User: The target is a YpoC-like domain-containing protein from Evansella cellulosilytica. Its site is mostly helical, with nonpolar side chains lying among lysines and polar amides.

Target sequence: MLVNKKLWKVPEAFVLSPFYGKGAEITISNDVDFVQGDLFHYDIRLALNCANNTEQPWDNLQTLILKVKNLWLNEGLPTLTQCFHERNRNKARPYMLYYLSLYIQTMIWLQERPVYTLNAIQEQLNHLPYAPMNIRERISFILNSPDHYHSFITLKQLFEESHKKWTIYLMKKN

Starting minibinder: QSIQDLDVDNEDDALAIRTAIYNFYRAQNAGGAESDDAIAERVVDMTRAELRAALEEVKRANQ

Backbone model:
């Protein structure tokens, strides 16, 4: 157990509220899949030059978008729907942050590269060829109030719209 | 993987099926009024029943 896990300082490039504050720490695990672990785990592990035992997300882009879609539809969406039905914002918040981070990762990973930095992340996302309309404002809205019902609705819409755009992007790439 | 082996009920085939249908409609529409983006939008919005019917059309054309 301890051999596979170690605590590291989150690099400055990934310090962005509400994901990580200054001085935050992350547990790095060598045995987890690229979608698992603490927020931005895959990308932070690469930035720290830690050993990588996992498959790269961009080895098969079709597998990537299908995996993310299934995680959202089978786990994220039902869990968050129940949290907000119960009016339990505190329970919803970590799931909102996890799925927002996964959404950001997927958007960037489709360019066959890790997330290098969260600096100007709204602008980075907006320049992608599959960016949904108003992504800067929509991401900012979620970042400012991740435990609010309207942020969940916004995140849900982003996943729905983006999966369609990701599919079109890959379909046209051949 | 051969177009003939694609199965609408297999999620692993989903992108390949849509890509085959997209390319088939592009070829039919060469020089036509519908843009590549419009074709792609139409294909991505297809239901499973529509995908099954379109894939069978593609398979017949490639016999």
């Amino acid at each position: 157990m301890l051999v596979n896990k170690k605590l590291w300082k989150v690099p400055e490039a990934f310090v962005l509220s509400p994901f990580y504050g200054k001085g935050a720490e992350i547990t790095i695990s060598n045995d987890v899949d690229f979608v698992q672990g603490d927020l931005f785990h895959y990308d932070i592990r690469l930035a720290l030059n830690c050993a990588n035992n996992t498959e790269q997300p961009w080895d098969n882009l079709q597998t990537l978008i299908l995996k993310v879609k299934n995680l959202w539809l089978n786990e994220g969406l039902p869990t968050l729907t129940q949290c907000f039905h119960e009016r339990n914002r505190n329970k919803a918040r970590p799931y909102m942050l996890y799925y927002l981070s996964l959404y950001i990762q997927t958007m960037i990973w489709l360019q066959e590269r890790p997330v290098y930095t969260l600096n100007a992340i709204q602008e980075q996302l907006n320049h992608l060829p599959y960016a949904p309309m108003n992504i800067r404002e929509r991401i900012s809205f979620i970042l400012n109030s991740p435990d609010h019902y309207h942020s969940f609705i916004t995140l849900k819409q982003l996943f729905e719209e983006s999966h369609k755009k990701w599919t079109i992007y890959l379909m046209k790439k051949n | 993987q051969s177009i003939q082996d694609l199965d609408v009920d297999n999620e692993d085939d989903a992108l390949a099926i849509r890509t085959a249908i997209y390319n088939f409609y592009r070829a039919q529409n060469a020089g036509g009024a519908e843009s590549d983006d419009a074709i792609a939008e139409r294909v991505v919005d297809m239901t499973r029943a529509e995908l099954r019917a379109a894939l069978e059309e593609v398979k017949r054309a490639n016999q």

How do they meet?

Model: The structures and every gain or loss in binding are computed predictions, unconfirmed by measurement. The binder's first helix runs past target Q62, L66, N70, L170, M171 and K172. Its second covers target I168 and offers acidic side chains to K164 and K172. Each candidate is made from the working design, the best so far.

User: Binder L15 rests against target Q62, L170 and M171, while binder E41 touches I168 and forms a salt bridge with K164. Is L15D/E41D predicted to bind more poorly, as my colleague thinks?

Model: Yes, far more poorly, and no reliable pose emerges. Aspartate at 15 puts charge against a largely nonpolar patch, and the shorter acid at 41 may struggle to reach the lysine. Either could be responsible.

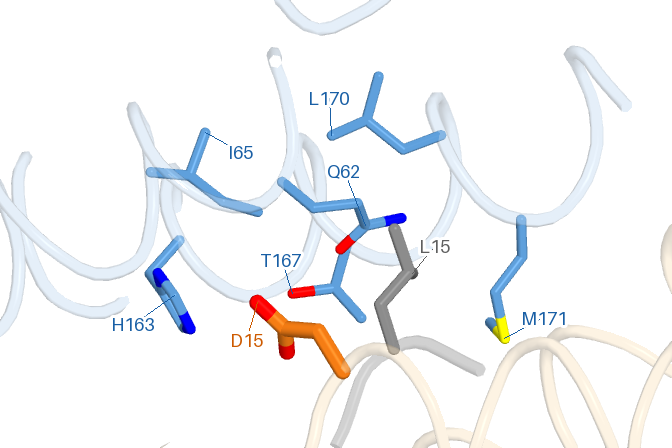
L15D is shown near target Q62, L170 and M171, with the old side chain gray, the new one orange and target residues blue. Only one of the repeated predictions is pictured each time, with dashes for its possible hydrogen bonds; the text goes by what most predictions agree on, which may be fewer bonds.

User: Binder D12 makes a backbone hydrogen bond to target Q62, and I17 has no lasting target contact. Does D12N/I17V lose or gain predicted affinity?

Model: It gains predicted affinity and becomes the working design. N12 keeps the backbone bond and V17 stays off the target, so the contacts don't explain the gain.

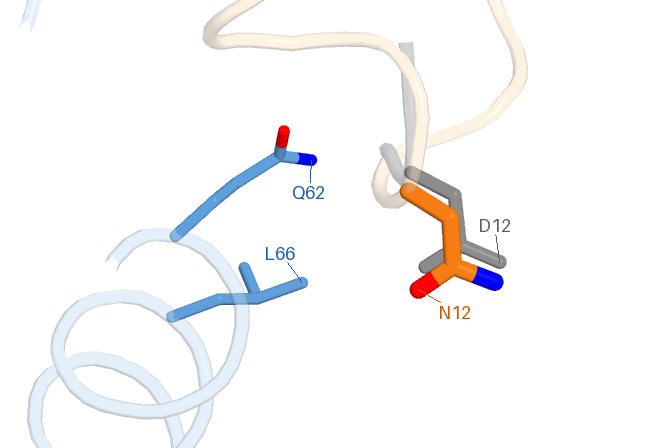
D12N is shown beside target Q62 and L66.

User: Binder A16 grazes target Q62, and V44, in the second helix, lies against K164, T167 and I168. After A16S/V44A, is modelled binding more or less avid?

Model: More avid, the predictions suggest, and both mutations carry forward. S16 still grazes Q62, while A44 keeps K164 and I168 but leaves T167. A smaller side chain may let the helix settle better, though serine could also contribute.

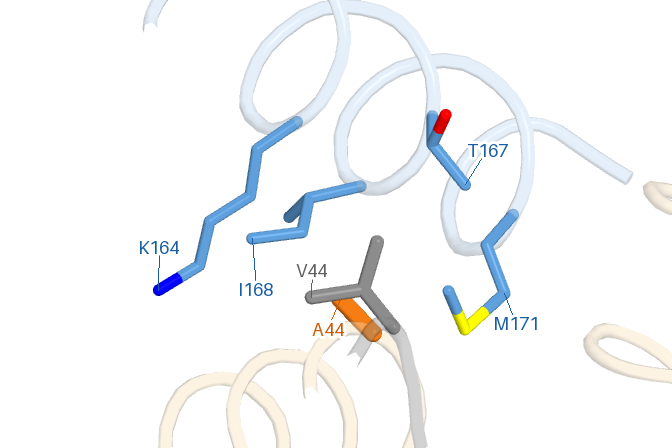
V44A is shown with target K164, T167 and I168.

User: Binder E11 touches target L66 and hydrogen-bonds to N70, and binder D45 pairs with K164. Does E11R/D45E weaken predicted binding, as my colleague supposes?

Model: Yes, predicted binding falls sharply, with no dependable pose. Arginine reverses the charge and cannot accept a hydrogen bond as glutamate does, while the longer acid at 45 might misalign its salt bridge.

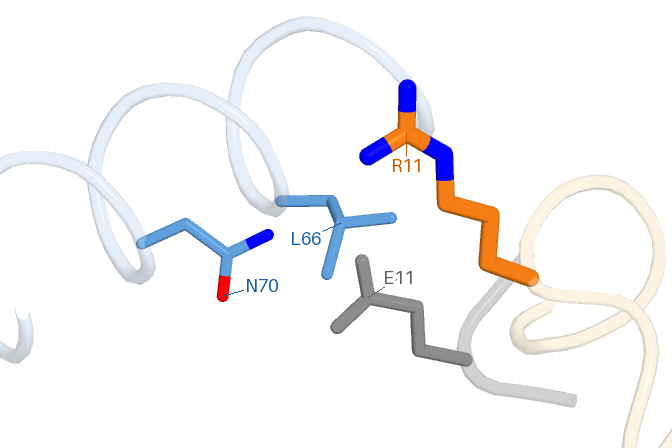
E11R is shown near target L66 and N70.

User: Binder N12 bonds to target Q62 through its backbone, and R48, in the third helix, makes no stable contact. Does N12E/R48A lose or gain computed affinity?

Model: Neither, by prediction, so the working design stays. E12 keeps the bond, probably because a backbone interaction asks little of the side chain.

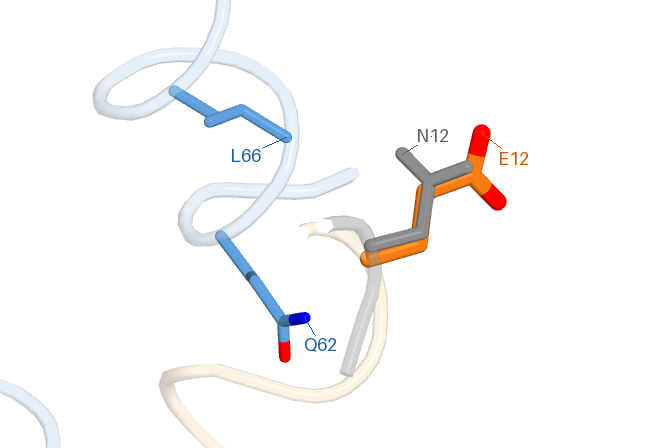
N12E is shown with target Q62 and L66.

User: In the working design, binder R18 leans on target M171, and binder A40 on K172. Is R18F/A40G expected to bind more or less avidly?

Model: Far less avidly, the prediction says, and its placement is uncertain. Glycine removes a packing methyl group and may loosen the second helix, while a rigid phenyl ring may fit poorly beside M171.

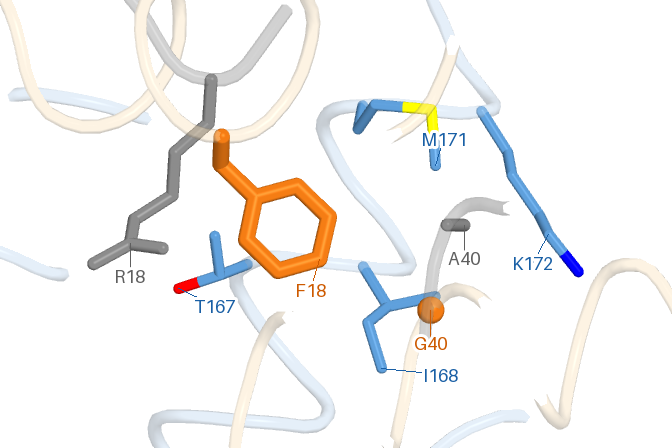
R18F/A40G is shown near target I168, M171 and K172.

User: Binder D37 forms a salt bridge with target K172, and binder V43 contacts M171. My colleague expects poorer binding from D37N/V43D. Do the predictions agree?

Model: Yes, predicted binding is much poorer, with no trustworthy pose. Asparagine gives up the charge pairing, and aspartate puts a charge against greasy methionine. Both are plausible costs.

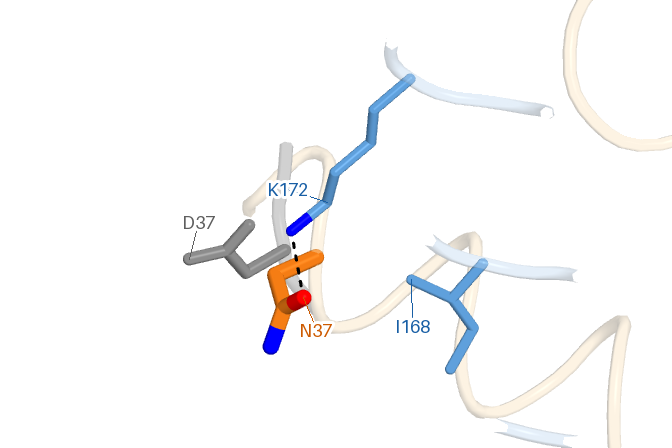
D37N is shown beside target I168 and K172.

User: Binder L15 now touches target Q62 and L170, and binder Y22 lies on M171 and K172. Does L15E/Y22F lose or gain modelled affinity?

Model: It loses a great deal of modelled affinity. F22 keeps both partners, but E15 trades L170 for target I65, and binder N12 loses its bond to Q62. That points toward the charge at 15, without clearing Y22F.

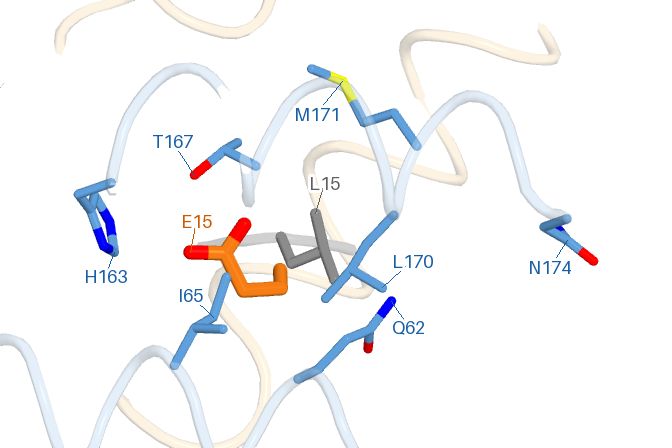
L15E is shown among target Q62, I65 and L170.

User: E11S/N12A changes the binder glutamate that reaches target L66 and N70, and its neighbour bonded to Q62. Is predicted binding more or less avid?

Model: Much less avid, as modelled. A12 retains the backbone bond, but S11 only brushes L66 and loses N70. Serine is probably too short to span the gap.

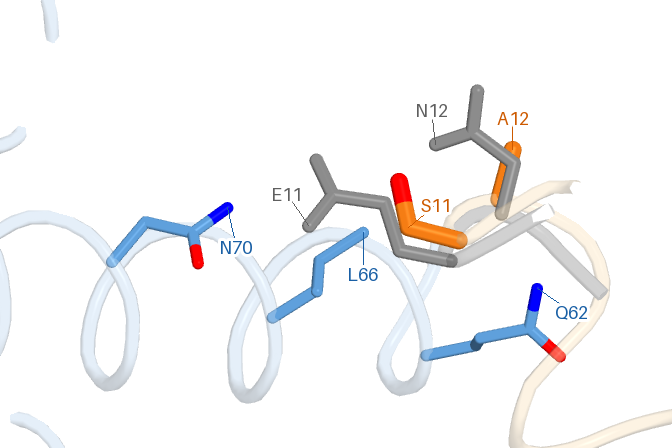
E11S/N12A is shown with target Q62, L66 and N70.

User: Binder N12 bonds to target Q62, and binder R18 rests on M171. Is N12G/R18Q predicted to bind more poorly, as my colleague believes?

Model: No, predicted binding is comparable, and the working design stands. G12 keeps the backbone bond and Q18 still meets M171, suggesting that this contact doesn't need arginine's charge.

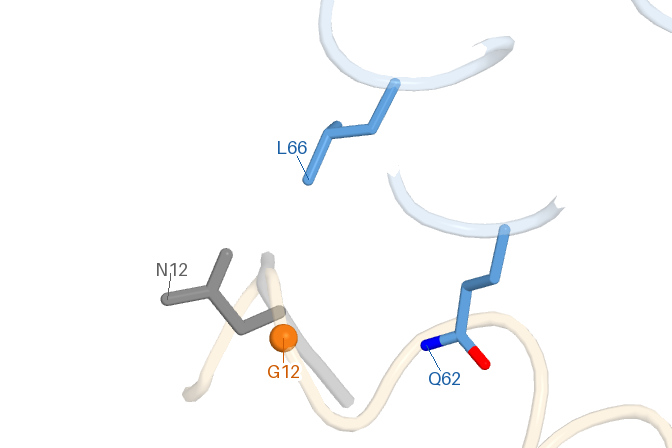
N12G is shown near target Q62 and L66.

User: Along the binder's first helix, L15 meets target Q62 and L170, R18 meets M171, T19 skims M171 and N174, and Y22 covers M171 and K172. Does L15Y/R18A/T19Y/Y22L lose or gain predicted affinity?

Model: The predicted loss is large, and no pose is reliable. The new tyrosines may crowd the interface while the smaller residues at 18 and 22 uncover M171, but these effects can't be separated.

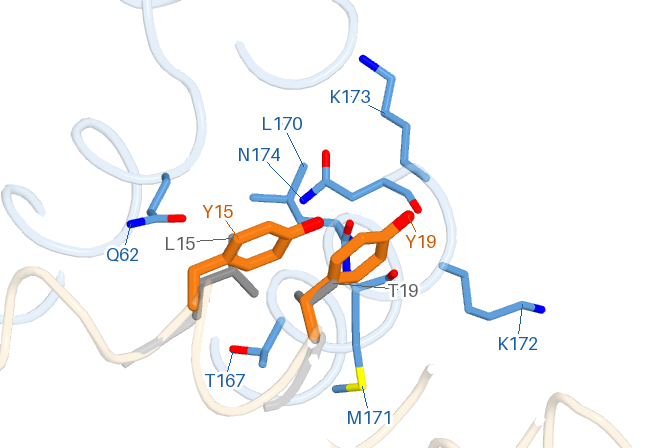
L15Y and T19Y are laid onto the earlier design's pose, near target Q62, L170, M171 and N174.

User: Binder E11 engages target L66 and N70, and binder Y22 engages M171 and K172. After E11D/Y22W, is computed binding more or less avid?

Model: Less avid, by prediction. D11 loses the N70 bond and only grazes Q62 and L66, while W22 keeps its partners. Elsewhere, binder T19 gains a hydrogen bond to N174 and D45 packs against K164, but A40 leaves K172. As with serine, reduced reach at 11 is a likely cost.

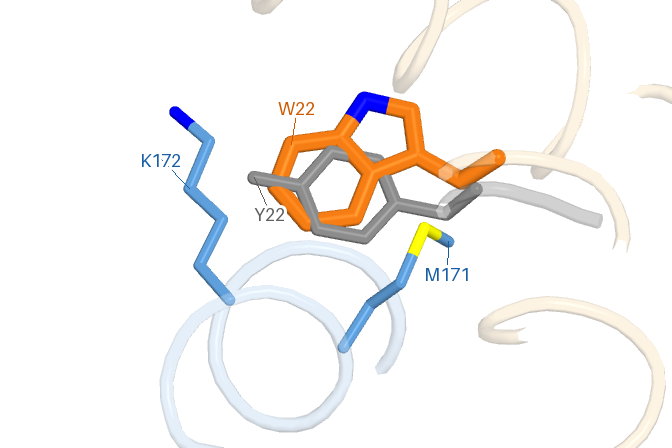
Y22W is shown beside target M171 and K172.

User: Binder A40 touches target K172, and binder A44 touches K164 and I168. My colleague thinks A40I/A44V should bind more poorly. Is that the prediction?

Model: Yes, it is predicted to be far weaker. I40 adds I168 and M171, and V44 adds M171, yet binder Y22 loses K172. The extra bulk may wedge the helices apart, so touching more residues need not mean fitting better.

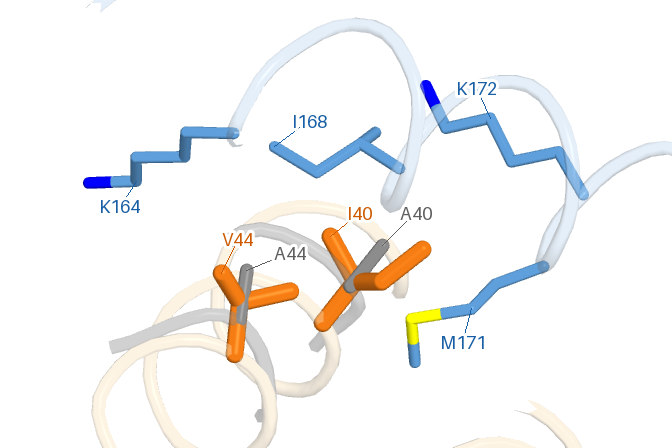
A40I/A44V is shown with target K164, I168, M171 and K172.

User: Binder L15 sits against target Q62 and L170, and binder D37 pairs with K172. Does L15F/D37A lose or gain expected affinity?

Model: Expected affinity drops steeply, leaving no dependable pose. Alanine cannot form the salt bridge, and phenylalanine, though nonpolar, may be too bulky for leucine's place.

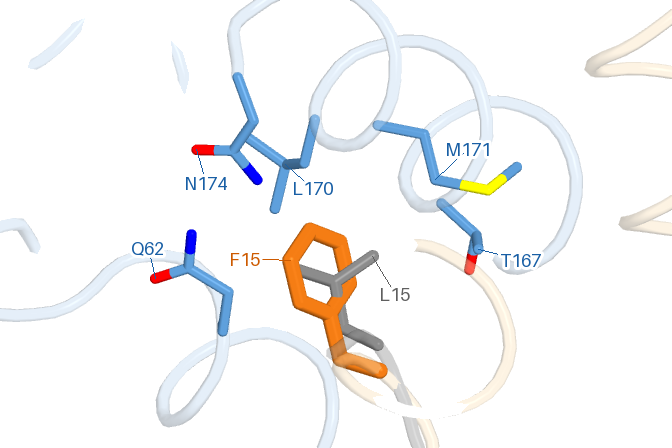
L15F is shown near target Q62, L170 and M171.

User: Neither binder S2, in a loop, nor K59, in the third helix, holds a target contact. Is S2P/K59R modelled to bind more or less avidly?

Model: Apparently neither; modelled binding looks unchanged, and the mutations are not kept. Binder E41 gains packing against target K164, but both new residues stay off the target, which probably explains the indifference.

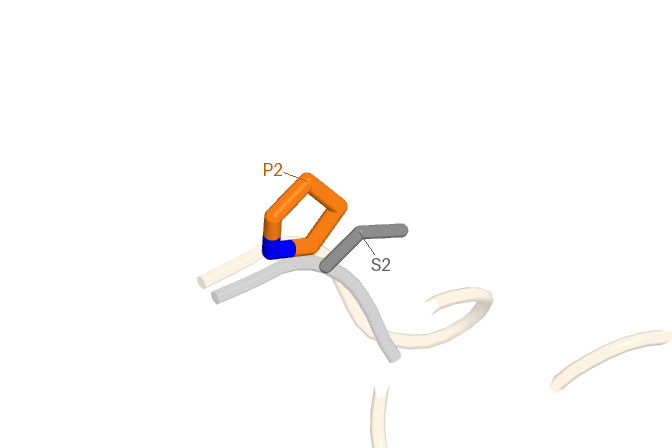
S2P is shown with no target residue close enough to draw.

User: Binder Y22 contacts target M171 and K172. On the binder's second helix, A40 meets K172, V43 meets M171, and A44 meets K164 and I168. Does Y22F/A40F/V43A/A44S weaken predicted binding, as my colleague suspects?

Model: Yes, predicted binding is far weaker, with no credible placement. A ring at 40 may overfill a tight space, while alanine at 43 and serine at 44 may weaken nonpolar packing. No single mutation can be blamed.

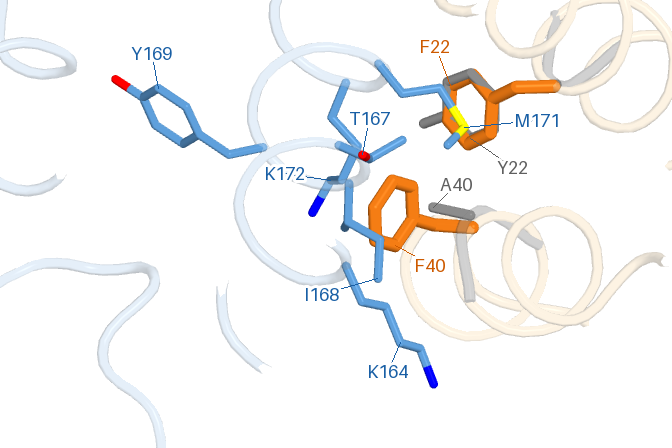
A40F and Y22F are laid onto the earlier design's pose, near target I168, M171 and K172.

User: Binder R18 touches target M171, while I3 in a loop and A14 and F24 in the first helix make no lasting contact. Does I3V/A14I/R18Q/F24L lose or gain computed affinity?

Model: It gains computed affinity and becomes the working design. Q18 keeps M171, the other new residues stay off the target, and binder E41 adds packing against K164. Both R18Q and that packing appear in earlier neutral candidates, so the contacts leave the gain unexplained. A subtle adjustment of the binder's fold is possible.

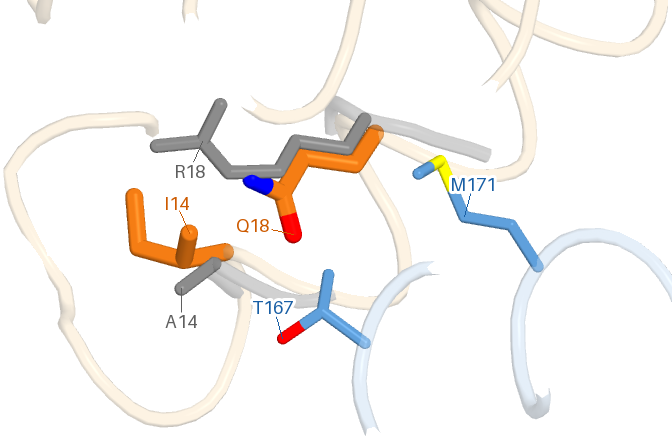
R18Q and A14I are shown with target T167 and M171.

User: Binder L15 contacts target Q62 and L170, while binder E41 lies against I168 and K164 and forms a salt bridge with the latter. After L15Q/E41P, is predicted binding more or less avid?

Model: Less avid, the predictions indicate. Q15 keeps both partners and adds target T167, hydrogen-bonding to its backbone, but binder N12 loses its Q62 bond. P41 retains only I168. The new bond apparently fails to repay those losses, and proline may also strain the helix.

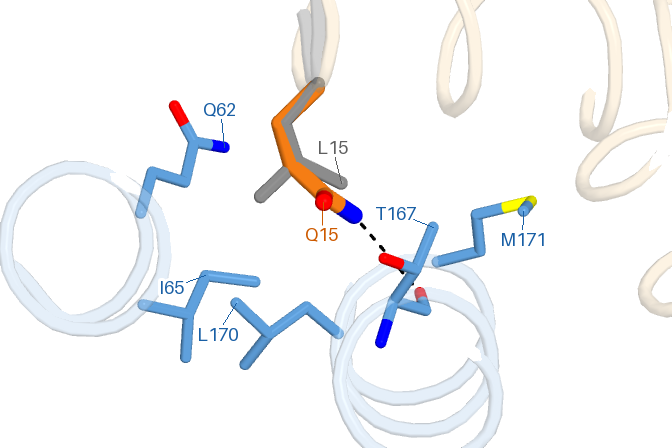
L15Q is shown among target Q62, T167 and L170.

User: Binder N12 still bonds to target Q62, and R48 has no steady partner on the target. On this working design, is N12E/R48A predicted to bind more poorly, as my colleague thinks?

Model: No, predicted binding is again comparable, so the working design stays. E12 preserves the backbone bond and A48 makes no contact, consistent with both positions being tolerant.

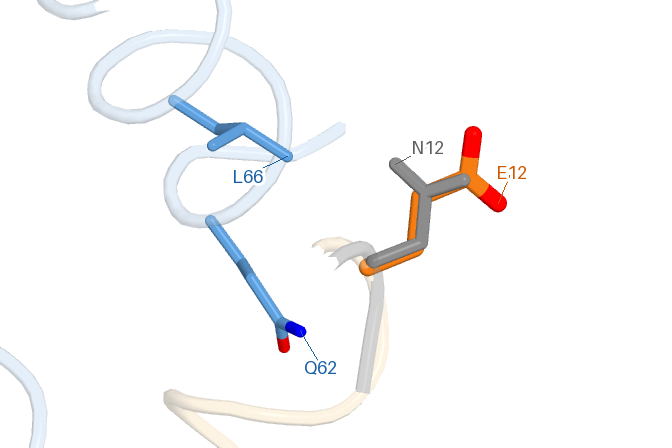
N12E is shown beside target Q62 and L66.

User: Which design comes out best overall?

Model: The one carrying I3V/D12N/A14I/A16S/I17V/R18Q/F24L/V44A. It is predicted to bind far better than the start, with a confidently modelled interface.

Its sequence: QSVQDLDVDNENDILSVQTAIYNLYRAQNAGGAESDDAIAERVADMTRAELRAALEEVKRANQ

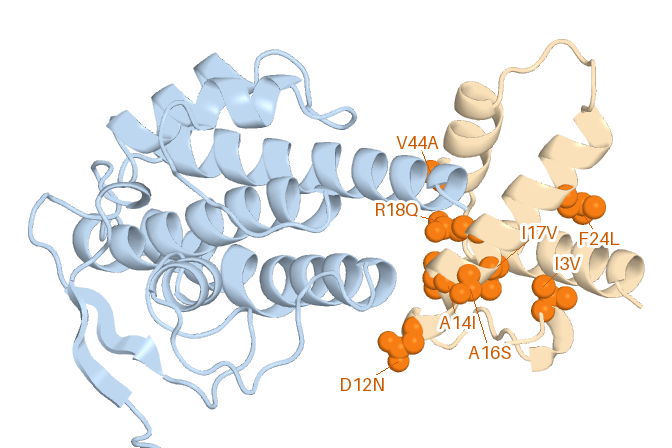
The whole final complex is shown with the target pale blue, the binder pale orange and side chains that differ from the start as orange spheres.

User: What does this target want from a binder?

Model: The mutations come in groups, so the lessons for single positions are inferences. On the binder's first helix, the predictions favor glutamate at 11, long enough to lie on target L66 and bond to N70, and leucine at 15 against Q62 and L170. Position 12 bonds to Q62 through its backbone and accepts asparagine, glutamate or glycine. Glutamine or arginine serves at 18 beside M171, and tyrosine remains the best-supported choice at 22, over M171 and K172.

On the second helix, they favor acids at 37, 41 and 45, the first pairing with target K172 and the others with K164. Between these belong compact nonpolar residues: alanines at 40 and 44 against I168, and valine at 43 against M171.

The predictions disfavor candidates that shorten or reverse the charge of residue 11, put polar or aromatic residues at 15, enlarge 40 and 44, put charge at 43, drop the salt bridges, or bring glycine or proline into the second helix.